# Tuning a minibinder against a bacterial OB-fold protein

The target was a bacterial OB-fold domain-containing protein from Brucellaceae.

Target sequence: MTSIKQYMIQFALMLGLFSLGSIDVSRAQFLDAFRARNTITADAITRTPVGTRVVLTGSIKSNVRRAQYVFQDRTGPTRVRIEREVWRGREINTKNKIEIRGRVENDVRGRFIDVYYFKIVE

Starting binder sequence: SREEEDAAVIDQLRYLGVHVLRLLRNDKSISEEERERIKRIFMAGLELIFAVGRARGNEEMMDVAEEFMRELRGV

Folding the sequences together gives this model.
């Protein structure tokens, strides 16, 4: 039997990791389990608030620096970060179409997407 | 609905799990005591999610939980 209380208990156990002060999590992120992700296009990233979870579909076109890539869809390019925990030894080429899920972040070079999950769709 | 709730749990697990693994692999300021506490809490959560997946017949939930358990054992 699964209820909202059971999911809250499970989530609270995982949220305990964030209470150690080592993970950037807010109360709003706790509630994101019940929200739809924002499906957007690459050209919308510059106007999307930092911290927003987003879903995009496109391709990796080039590696621009360690763990950072140019991701491109029909609207243009955007910068993404995909680290080893997300790659998990998988390889893709520039012809693969992938769906990425990430969080909009900001650094000295501007907006980018910090990817936490991807799957190959073509 | 239950399917939407399960999908949300899986997505949150993928998000949190990636951040926990990055933390354990890359943050050198974490004491050994803090590291072991993080591992125990995350492992307990993964085992619970696996059990919920098993009870509900949700293979994706079980698979994602197992994948993170394997990764966590390697750190």
């Amino acid at each position: 039997m699964t209820s909202i209380k059971q999911y809250m208990i499970q989530f609270a156990l995982m949220l305990g990791l964030f209470s150690l002060g080592s993970i950037d999590v807010s109360r709003a992120q706790f509630l994101d389990a019940f929200r739809a992700r924002n499906t957007i296009t690459a050209d919308a990233i510059t106007r999307t608030p930092v911290g927003t979870r987003v879903v995009l579909t496109g391709s990796i076109k080039s590696n621009v620096r360690r763990a950072q890539y140019v991701f491109q869809d029909r609207t243009g390019p955007t910068r993404v970060r995909i680290e080893r925990e997300v790659w998990r030894g998988r390889e893709i080429n520039t012809k693969n179409k992938i769906e990425i899920r990430g969080r909009v972040e900001n650094d000295v070079r501007g907006r980018f997407i910090d990817v936490y999950y991807f799957k190959i769709v073509e | 609905s239950r399917e939407e709730e399960d999908a949300a749990v899986i997505d949150q697990l993928r998000y949190l799990g990636v951040h926990v693994l990055r933390l354990l692999r890359n943050d050198k300021s974490i004491s050994e005591e803090e590291r072991e506490r993080i591992k125990r809490i995350f492992m307990a959560g993964l085992e619970l999610i696996f059990a919920v997946g098993r009870a509900r017949g949700n293979e994706e939930m079980m698979d994602v939980a197992e994948e993170f358990m394997r990764e966590l054992r390697g750190v």

All structures and binding effects described here were computed, not measured.

## Mutant 1: Arg14 to Val and Arg56 to Leu

Per the model, Arg14 to Val in binder helix 1, with Arg56 to Leu in helix 2, probably lowered affinity. Arg14 had rested on target Tyr117, while Arg56 only grazed target Thr2. Valine may have been too short to reach the tyrosine, but the mutant could not be placed reliably and neither mutation was tested alone. The starting sequence remained the working design.

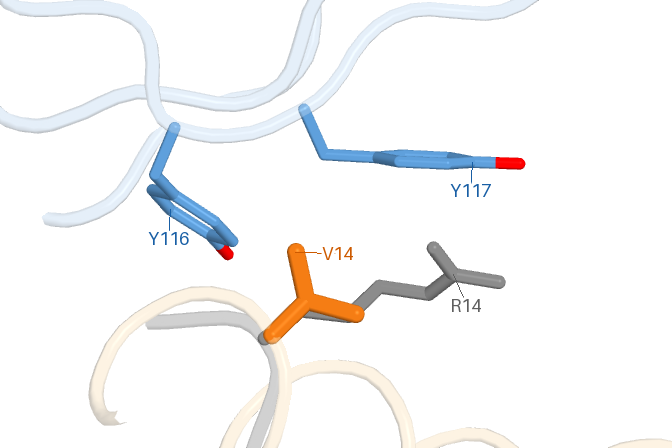
Arg14 to Val overlaid on the earlier pose, with the old side chain gray, the new one orange, and target Tyr116 and Tyr117 blue. In every panel, a dashed line is a polar contact in that particular model; a bond that most other predictions lack is treated as absent in the text.

## Mutant 2: Asp11 to Trp

Asp11 to Trp, in helix 1, probably impaired predicted binding. The aspartate had formed salt bridges with target Arg37, Arg53 and Arg101 and a hydrogen bond to Tyr116. A bulky, neutral indole cannot balance that cluster of positive charge, which may be why no convincing complex emerged.

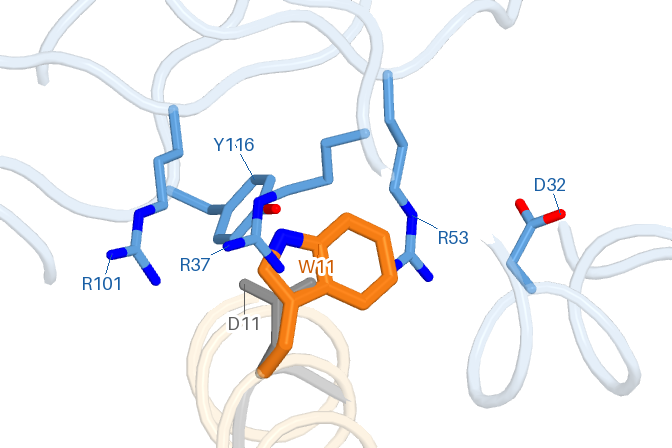
Asp11 to Trp overlaid on the earlier pose, with target Arg37, Arg53, Arg101 and Tyr116.

## Mutant 3: Arg22 to Leu and Glu71 to Gln

With Arg22 to Leu in helix 1 and Glu71 to Gln in helix 3, the binder's modelled hold was looser. Arg22 had paired with target Glu83 and Asp114, despite lying near Arg81, whereas Glu71 hardly reached target Arg88. The mutant's placement was uncertain. Losing the salt bridges seemed the likelier cause, though it was not isolated.

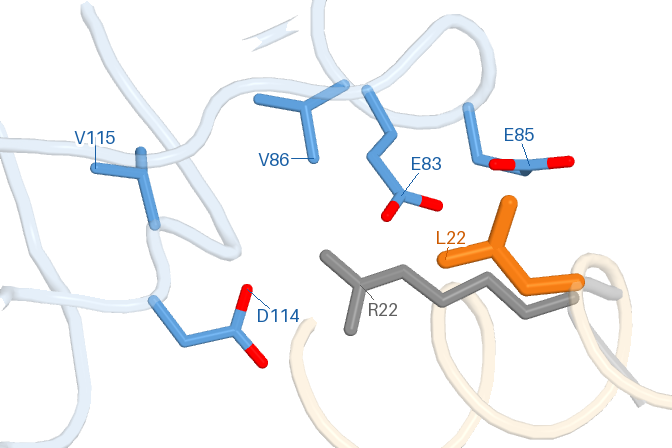
Arg22 to Leu overlaid on the earlier pose, with target Glu83, Glu85 and Asp114.

## Mutant 4: Ile49 to Val

No effect on affinity was expected from Ile49 to Val in helix 2. Isoleucine had only brushed target Met14, and valine made no consistent contact. The binder shifted, bringing its Val18 against target Glu85. Trimming so marginal a contact apparently cost little, and the working design kept Ile49.

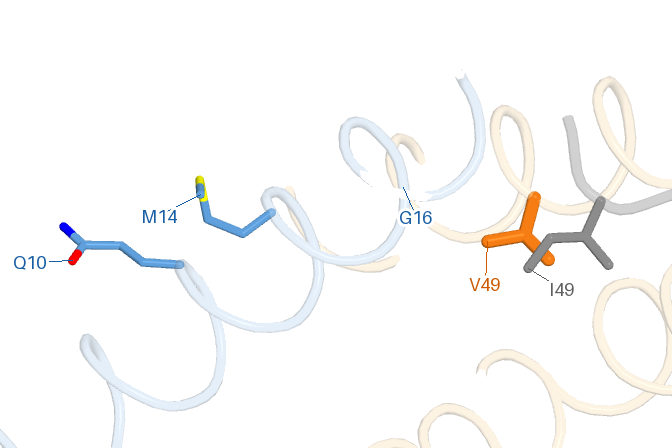
Ile49 to Val, with target Gln10, Met14 and Gly16.

## Mutant 5: Asp11 to Leu and Arg22 to Leu

According to the model, Asp11 to Leu with Arg22 to Leu probably reduced affinity. Asp11 had complemented the target's arginine cluster, and Arg22 its acidic Glu83 and Asp114. No dependable binding mode was found, plausibly because leucine could replace neither charge.

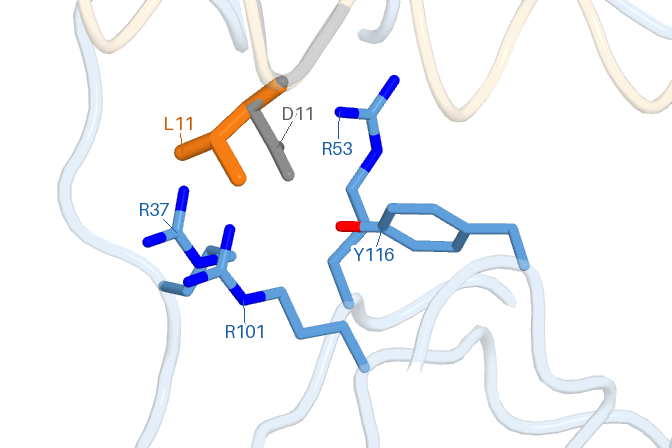
Asp11 to Leu overlaid on the earlier pose, with target Arg37, Arg53, Arg101 and Tyr116.

## Mutant 6: Asp11 to Tyr and Arg25 to Tyr

Asp11 to Tyr with Arg25 to Tyr probably weakened computed binding. Besides the charge facing the target's arginines, this removed a salt bridge between Arg25, late in helix 1, and target Glu85. Tyrosine can hydrogen-bond but is normally uncharged, so it was presumably a poor substitute. The new contacts could not be established.

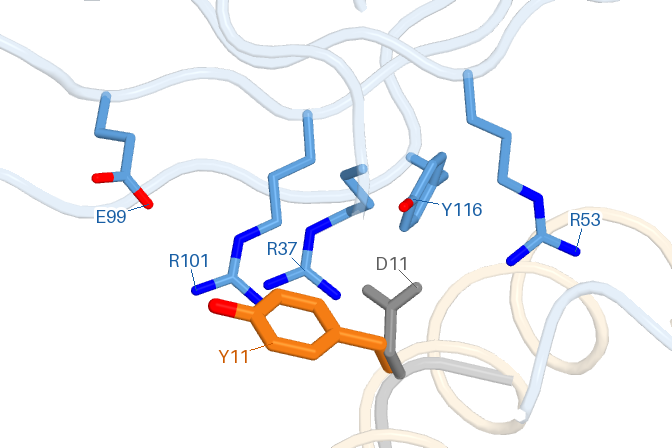
Asp11 to Tyr overlaid on the earlier pose, with target Arg37, Arg53, Arg101 and Tyr116.

## Mutant 7: Arg25 to Lys and Leu48 to Tyr

The mutations were Arg25 to Lys and Leu48 to Tyr, and the predicted hold loosened. Arg25 had lain against target Arg84 and Glu85, while Leu48, in helix 2, skimmed target Gln10. Lysine preserved the charge, yet the mutant had no well-defined position. The contacts did not explain this result.

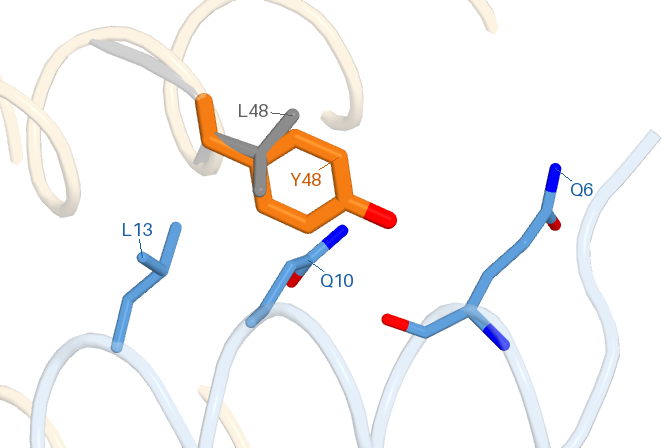
Leu48 to Tyr overlaid on the earlier pose, with target Gln6, Gln10 and Leu13.

## Mutant 8: Asp11 to Gln

The expected effect of Asp11 to Gln on affinity was detrimental. Glutamine is polar but cannot form aspartate's salt bridges with target Arg37, Arg53 and Arg101, and it gave no trustworthy complex. Aromatic, aliphatic and polar replacements had now all fared worse, suggesting that the negative charge itself mattered.

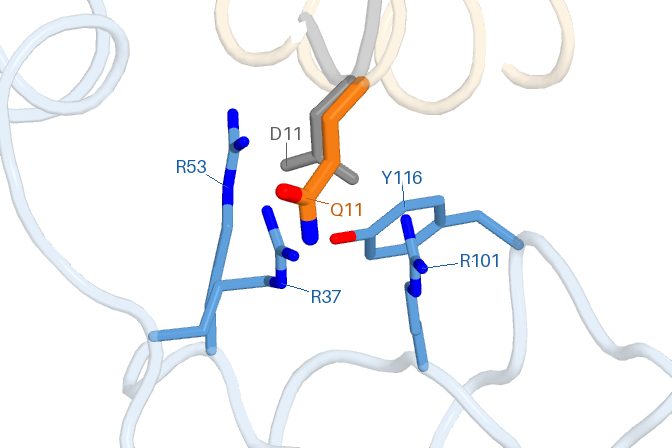
Asp11 to Gln overlaid on the earlier pose, with target Arg37, Arg53, Arg101 and Tyr116.

## Mutant 9: Val20 to Phe and Phe42 to Tyr

Per the model, Val20 to Phe in helix 1 with Phe42 to Tyr in helix 2 probably boosted affinity greatly. Neither original residue had touched the target consistently. Now Phe20 lay against Ile4, Tyr7, Met8 and Phe11 on a target helix, and Tyr42 also met Phe11. The binder shifted, and its Glu4 gained a salt bridge to target Arg35. Covering the hydrophobic helix face with aromatic rings was a likely reason for the gain, though credit belonged to the pair. Both mutations entered the working design.

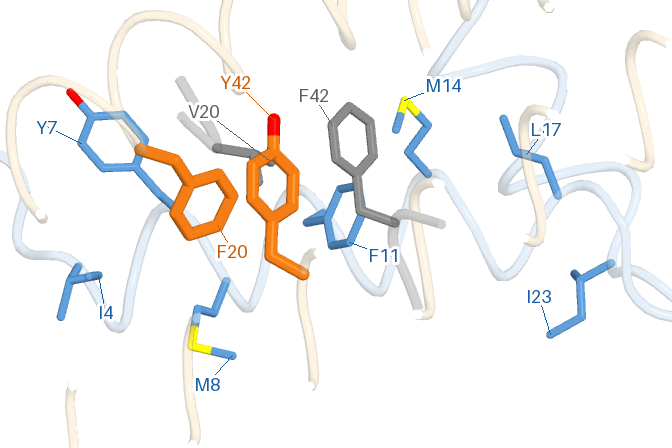
Val20 to Phe and Phe42 to Tyr, with target Ile4, Tyr7, Met8 and Phe11.

## Mutant 10: Ala8 to Phe and Tyr15 to Trp

Ala8 to Phe with Tyr15 to Trp, both in helix 1, probably impaired modelled binding severely. Ala8 had nestled against target Phe30 and Phe34, whereas Phe8 left them and only grazed Leu17. Trp15 kept tyrosine's neighbors but lost its hydrogen bond to target Arg103. Binder Ala7 and Val9 also lost packing, suggesting that a ring did not fit at position 8, although either mutation could have contributed.

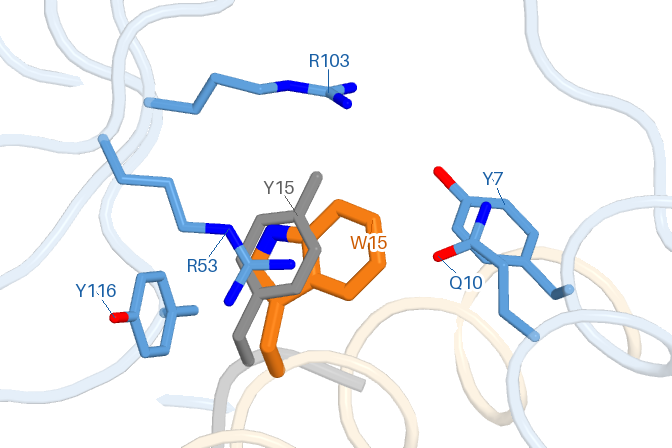
Tyr15 to Trp, with target Tyr7, Gln10, Arg53, Arg103 and Tyr116.

## Mutant 11: Val18 to Tyr

After Val18 to Tyr, in helix 1, the predicted hold was much tighter. Valine had touched target Glu85, Val86 and Tyr116. Tyrosine retained these, reached Glu83 and Asp114, and hydrogen-bonded to Asp114. Next door, binder His19 gained a hydrogen bond to target Arg103. A longer ring tipped with a hydroxyl appeared to suit this partly hydrophobic, partly acidic site, and Tyr18 joined the working design.

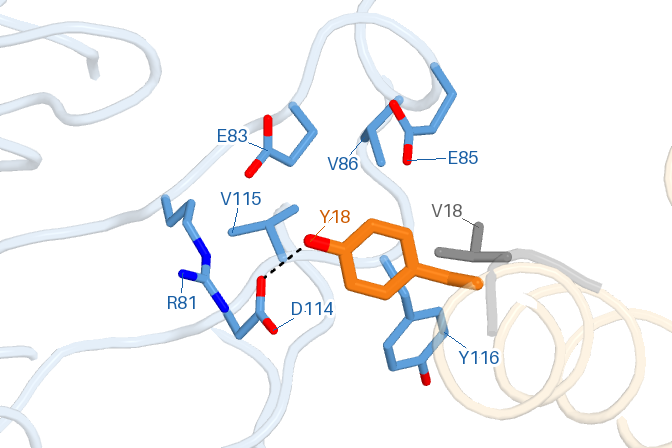
Val18 to Tyr, with target Glu83, Glu85, Val86, Asp114 and Tyr116.

## Mutant 12: Ala8 to Tyr and Asp11 to Gln

The computed effect of Ala8 to Tyr with Asp11 to Gln on affinity was strongly detrimental. Ala8 had fitted against target Phe30 and Phe34, and Asp11 had still engaged the target's arginines. The mutant could not be positioned with confidence. Gln11 had already been unfavorable alone, and crowding at position 8 may have added to the cost.

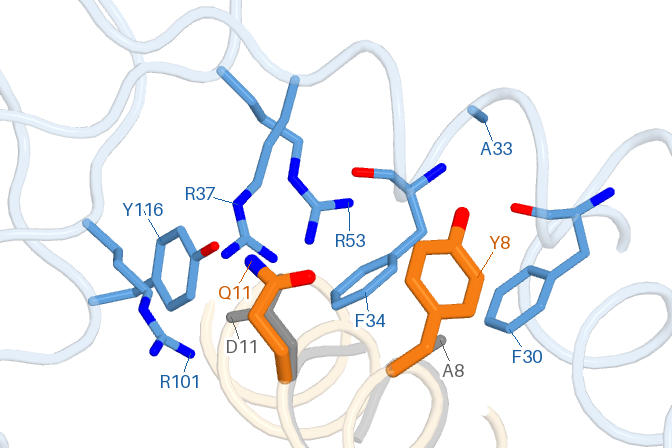
Ala8 to Tyr and Asp11 to Gln overlaid on the earlier pose, with target Phe30, Phe34, Arg37, Arg53 and Arg101.

## Mutant 13: Glu4 to Lys and Arg14 to Phe

In the model, Glu4 to Lys with Arg14 to Phe probably lowered affinity sharply. Glu4, early in helix 1, had touched target Phe34 and paired with Arg35, but lysine made no lasting contact. Phe14 kept arginine's packing against target Tyr116 and Tyr117. The binder moved, and its His19 lost the hydrogen bond to target Arg103. Charge reversal beside Arg35 was a plausible cause, though not separately tested.

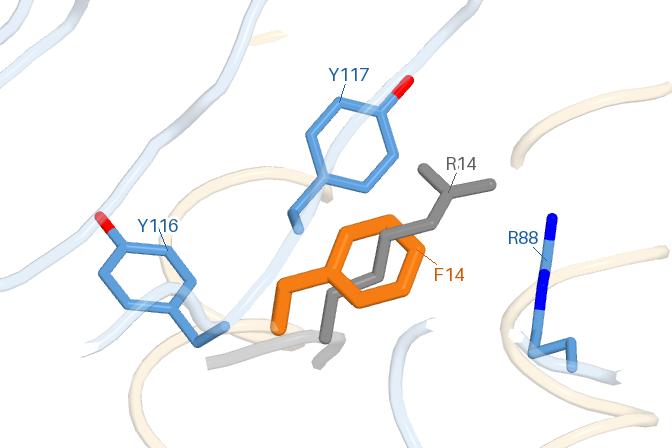
Arg14 to Phe, with target Arg88, Tyr116 and Tyr117.

## Mutant 14: His19 to Phe and Leu23 to Asp

His19 to Phe with Leu23 to Asp, both in helix 1, probably improved predicted binding. Phe19 gave up histidine's hydrogen bond to target Arg103 but still lay against Tyr7, Arg103 and Asp114, and added Tyr116. Asp23 exchanged leucine's contacts with target Ser3 and Ile4 for a hydrogen bond to Tyr7. Binder Arg22 regained a salt bridge with target Asp114, while also nearing the like-charged Arg103. The gains apparently outweighed the losses, and both mutations were carried into the working design.

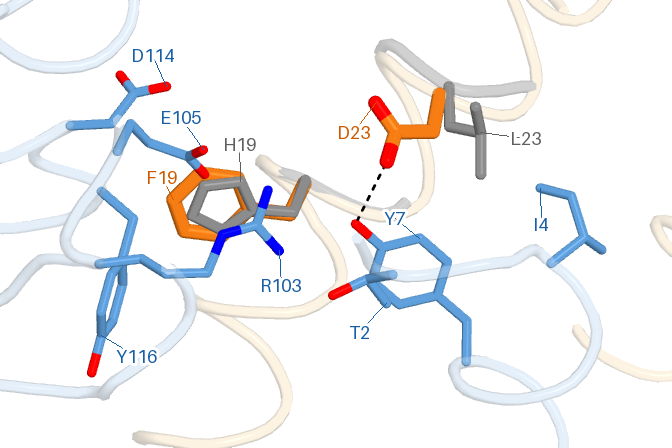
His19 to Phe and Leu23 to Asp, with target Ile4, Tyr7, Arg103, Asp114 and Tyr116.

## Mutant 15: Asp11 to Trp and Tyr15 to Gln

With Asp11 to Trp and Tyr15 to Gln, the modelled hold became far looser. Trp11 touched target Phe34 and Arg37 and still hydrogen-bonded to Tyr116, but the salt bridges were gone. Gln15 hydrogen-bonded to target Gln10 and Arg53 while losing tyrosine's contact with Arg103. The new bonds seemingly could not make up for the missing charge and ring.

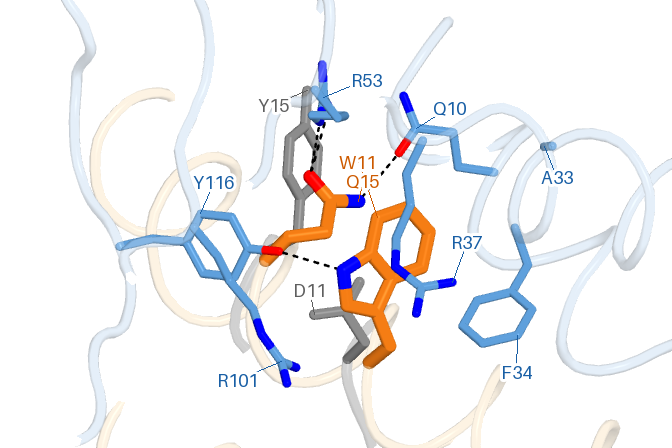
Asp11 to Trp and Tyr15 to Gln, with target Gln10, Phe34, Arg37, Arg53, Arg101 and Tyr116.

## Mutant 16: Glu5 to Asp and Phe20 to Ile

The expected effect of Glu5 to Asp with Phe20 to Ile on affinity was highly unfavorable. Asp5, early in helix 1, kept glutamate's salt bridge to target Arg27 and added Arg35, but left Leu17. Ile20 still touched target Tyr7 and also met Met8. Elsewhere, binder Glu4 lost its bridge to Arg35, and Ala8 parted from target Phe30 and Phe34. These indirect losses may have mattered more than the contacts at either mutated position.

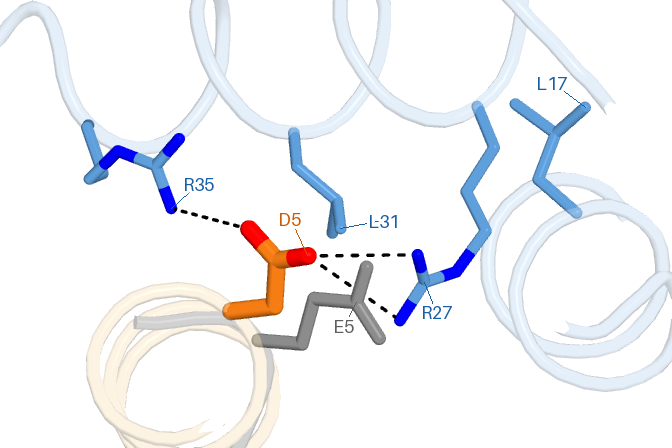
Glu5 to Asp, with target Leu17, Arg27, Leu31 and Arg35.

## Mutant 17: Phe19 to Met and Asp23 to Ile

Per the model, Phe19 to Met with Asp23 to Ile probably cut affinity substantially. Phe19 had spanned target Tyr7 and the strand residues Arg103, Asp114 and Tyr116, whereas methionine retained only Tyr7. Ile23 touched target Ile4 and Tyr7 but could not keep the hydrogen bond. Losing the broad ring, the polar contact or both may have been responsible.

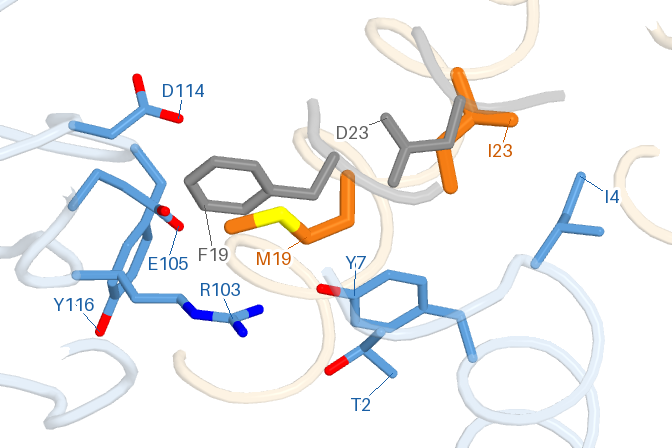
Phe19 to Met and Asp23 to Ile, with target Ile4, Tyr7, Arg103, Asp114 and Tyr116.

## Mutant 18: Asp23 to Glu

Asp23 to Glu probably weakened computed binding a great deal. Aspartate had hydrogen-bonded to target Tyr7, and with glutamate no reliable complex was found. The charge was unchanged, so the extra methylene may have spoiled the geometry, although that contact did not readily explain so large an effect.

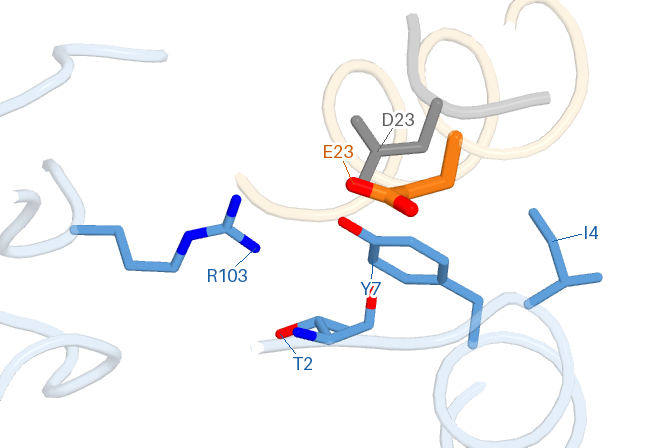
Asp23 to Glu overlaid on the earlier pose, with target Thr2, Ile4, Tyr7 and Arg103.

## Mutant 19: Gln12 to Val

Gln12 to Val, in helix 1, left the predicted hold neither tighter nor looser. Valine lost glutamine's hydrogen bond to target Arg53, kept Met14 and Phe30, and added Phe34, while binder Ala8 and Val9 slipped off Phe30. New hydrophobic contact may have roughly offset the losses. The working design retained Gln12.

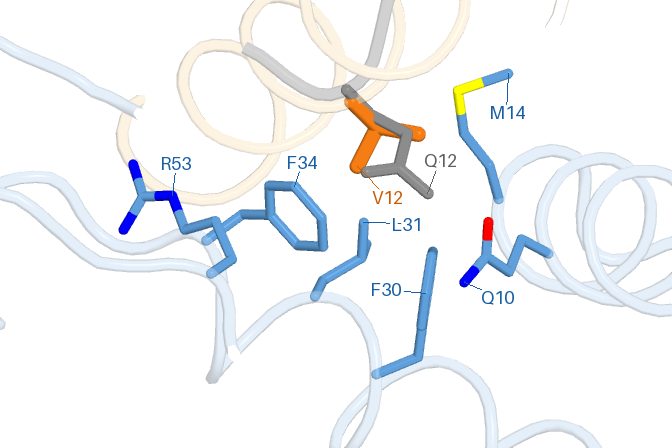
Gln12 to Val, with target Met14, Phe30, Phe34 and Arg53.

## The final design

The best design overall was mutant 14, which carried Val18 to Tyr, His19 to Phe, Val20 to Phe, Leu23 to Asp and Phe42 to Tyr. It was predicted to bind far better than the starting sequence, with a confidently modelled interface.

Final binder sequence: SREEEDAAVIDQLRYLGYFFLRDLRNDKSISEEERERIKRIYMAGLELIFAVGRARGNEEMMDVAEEFMRELRGV

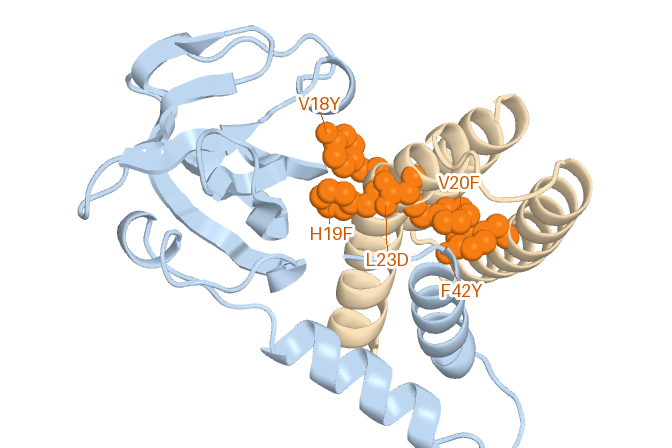
The whole final complex, with the target pale blue, the binder pale orange and the side chains that differ from the start as orange spheres.

## What the predictions favored

Binder helix 1 carried most of the interface, and the predictions favored matched charges along it. The clearest preference was for Asp11, facing target Arg37, Arg53 and Arg101, since every mutant that neutralized it fared worse. Binder Glu4, Glu5 and Arg22 paired with target Arg35, Arg27 and Asp114 respectively, although these positions were only changed in combinations.

The predictions also favored aromatic side chains farther along that helix. Tyr18, which combined packing with a hydrogen bond to target Asp114, was the only gain traced to a single mutation. Paired mutations supported Tyr15 and Phe19 against target Arg103 and Tyr116, and Phe20 and helix 2's Tyr42 against the target helix bearing Tyr7, Met8 and Phe11. Hydrophobic Ile38, Ile41, Leu46, Ile49 and Val52 completed much of that binder face. At position 23, a short aspartate hydrogen-bonded to target Tyr7 was preferred, while positions 12 and 49 accepted valine without benefit.

The changes to avoid were removing the charge at position 11 and lengthening Asp23 to glutamate. With less certainty, the predictions also argued against large rings at position 8, where alanine fitted against target Phe30 and Phe34, a positive charge at position 4, and loss of the rings at positions 15, 19 and 20.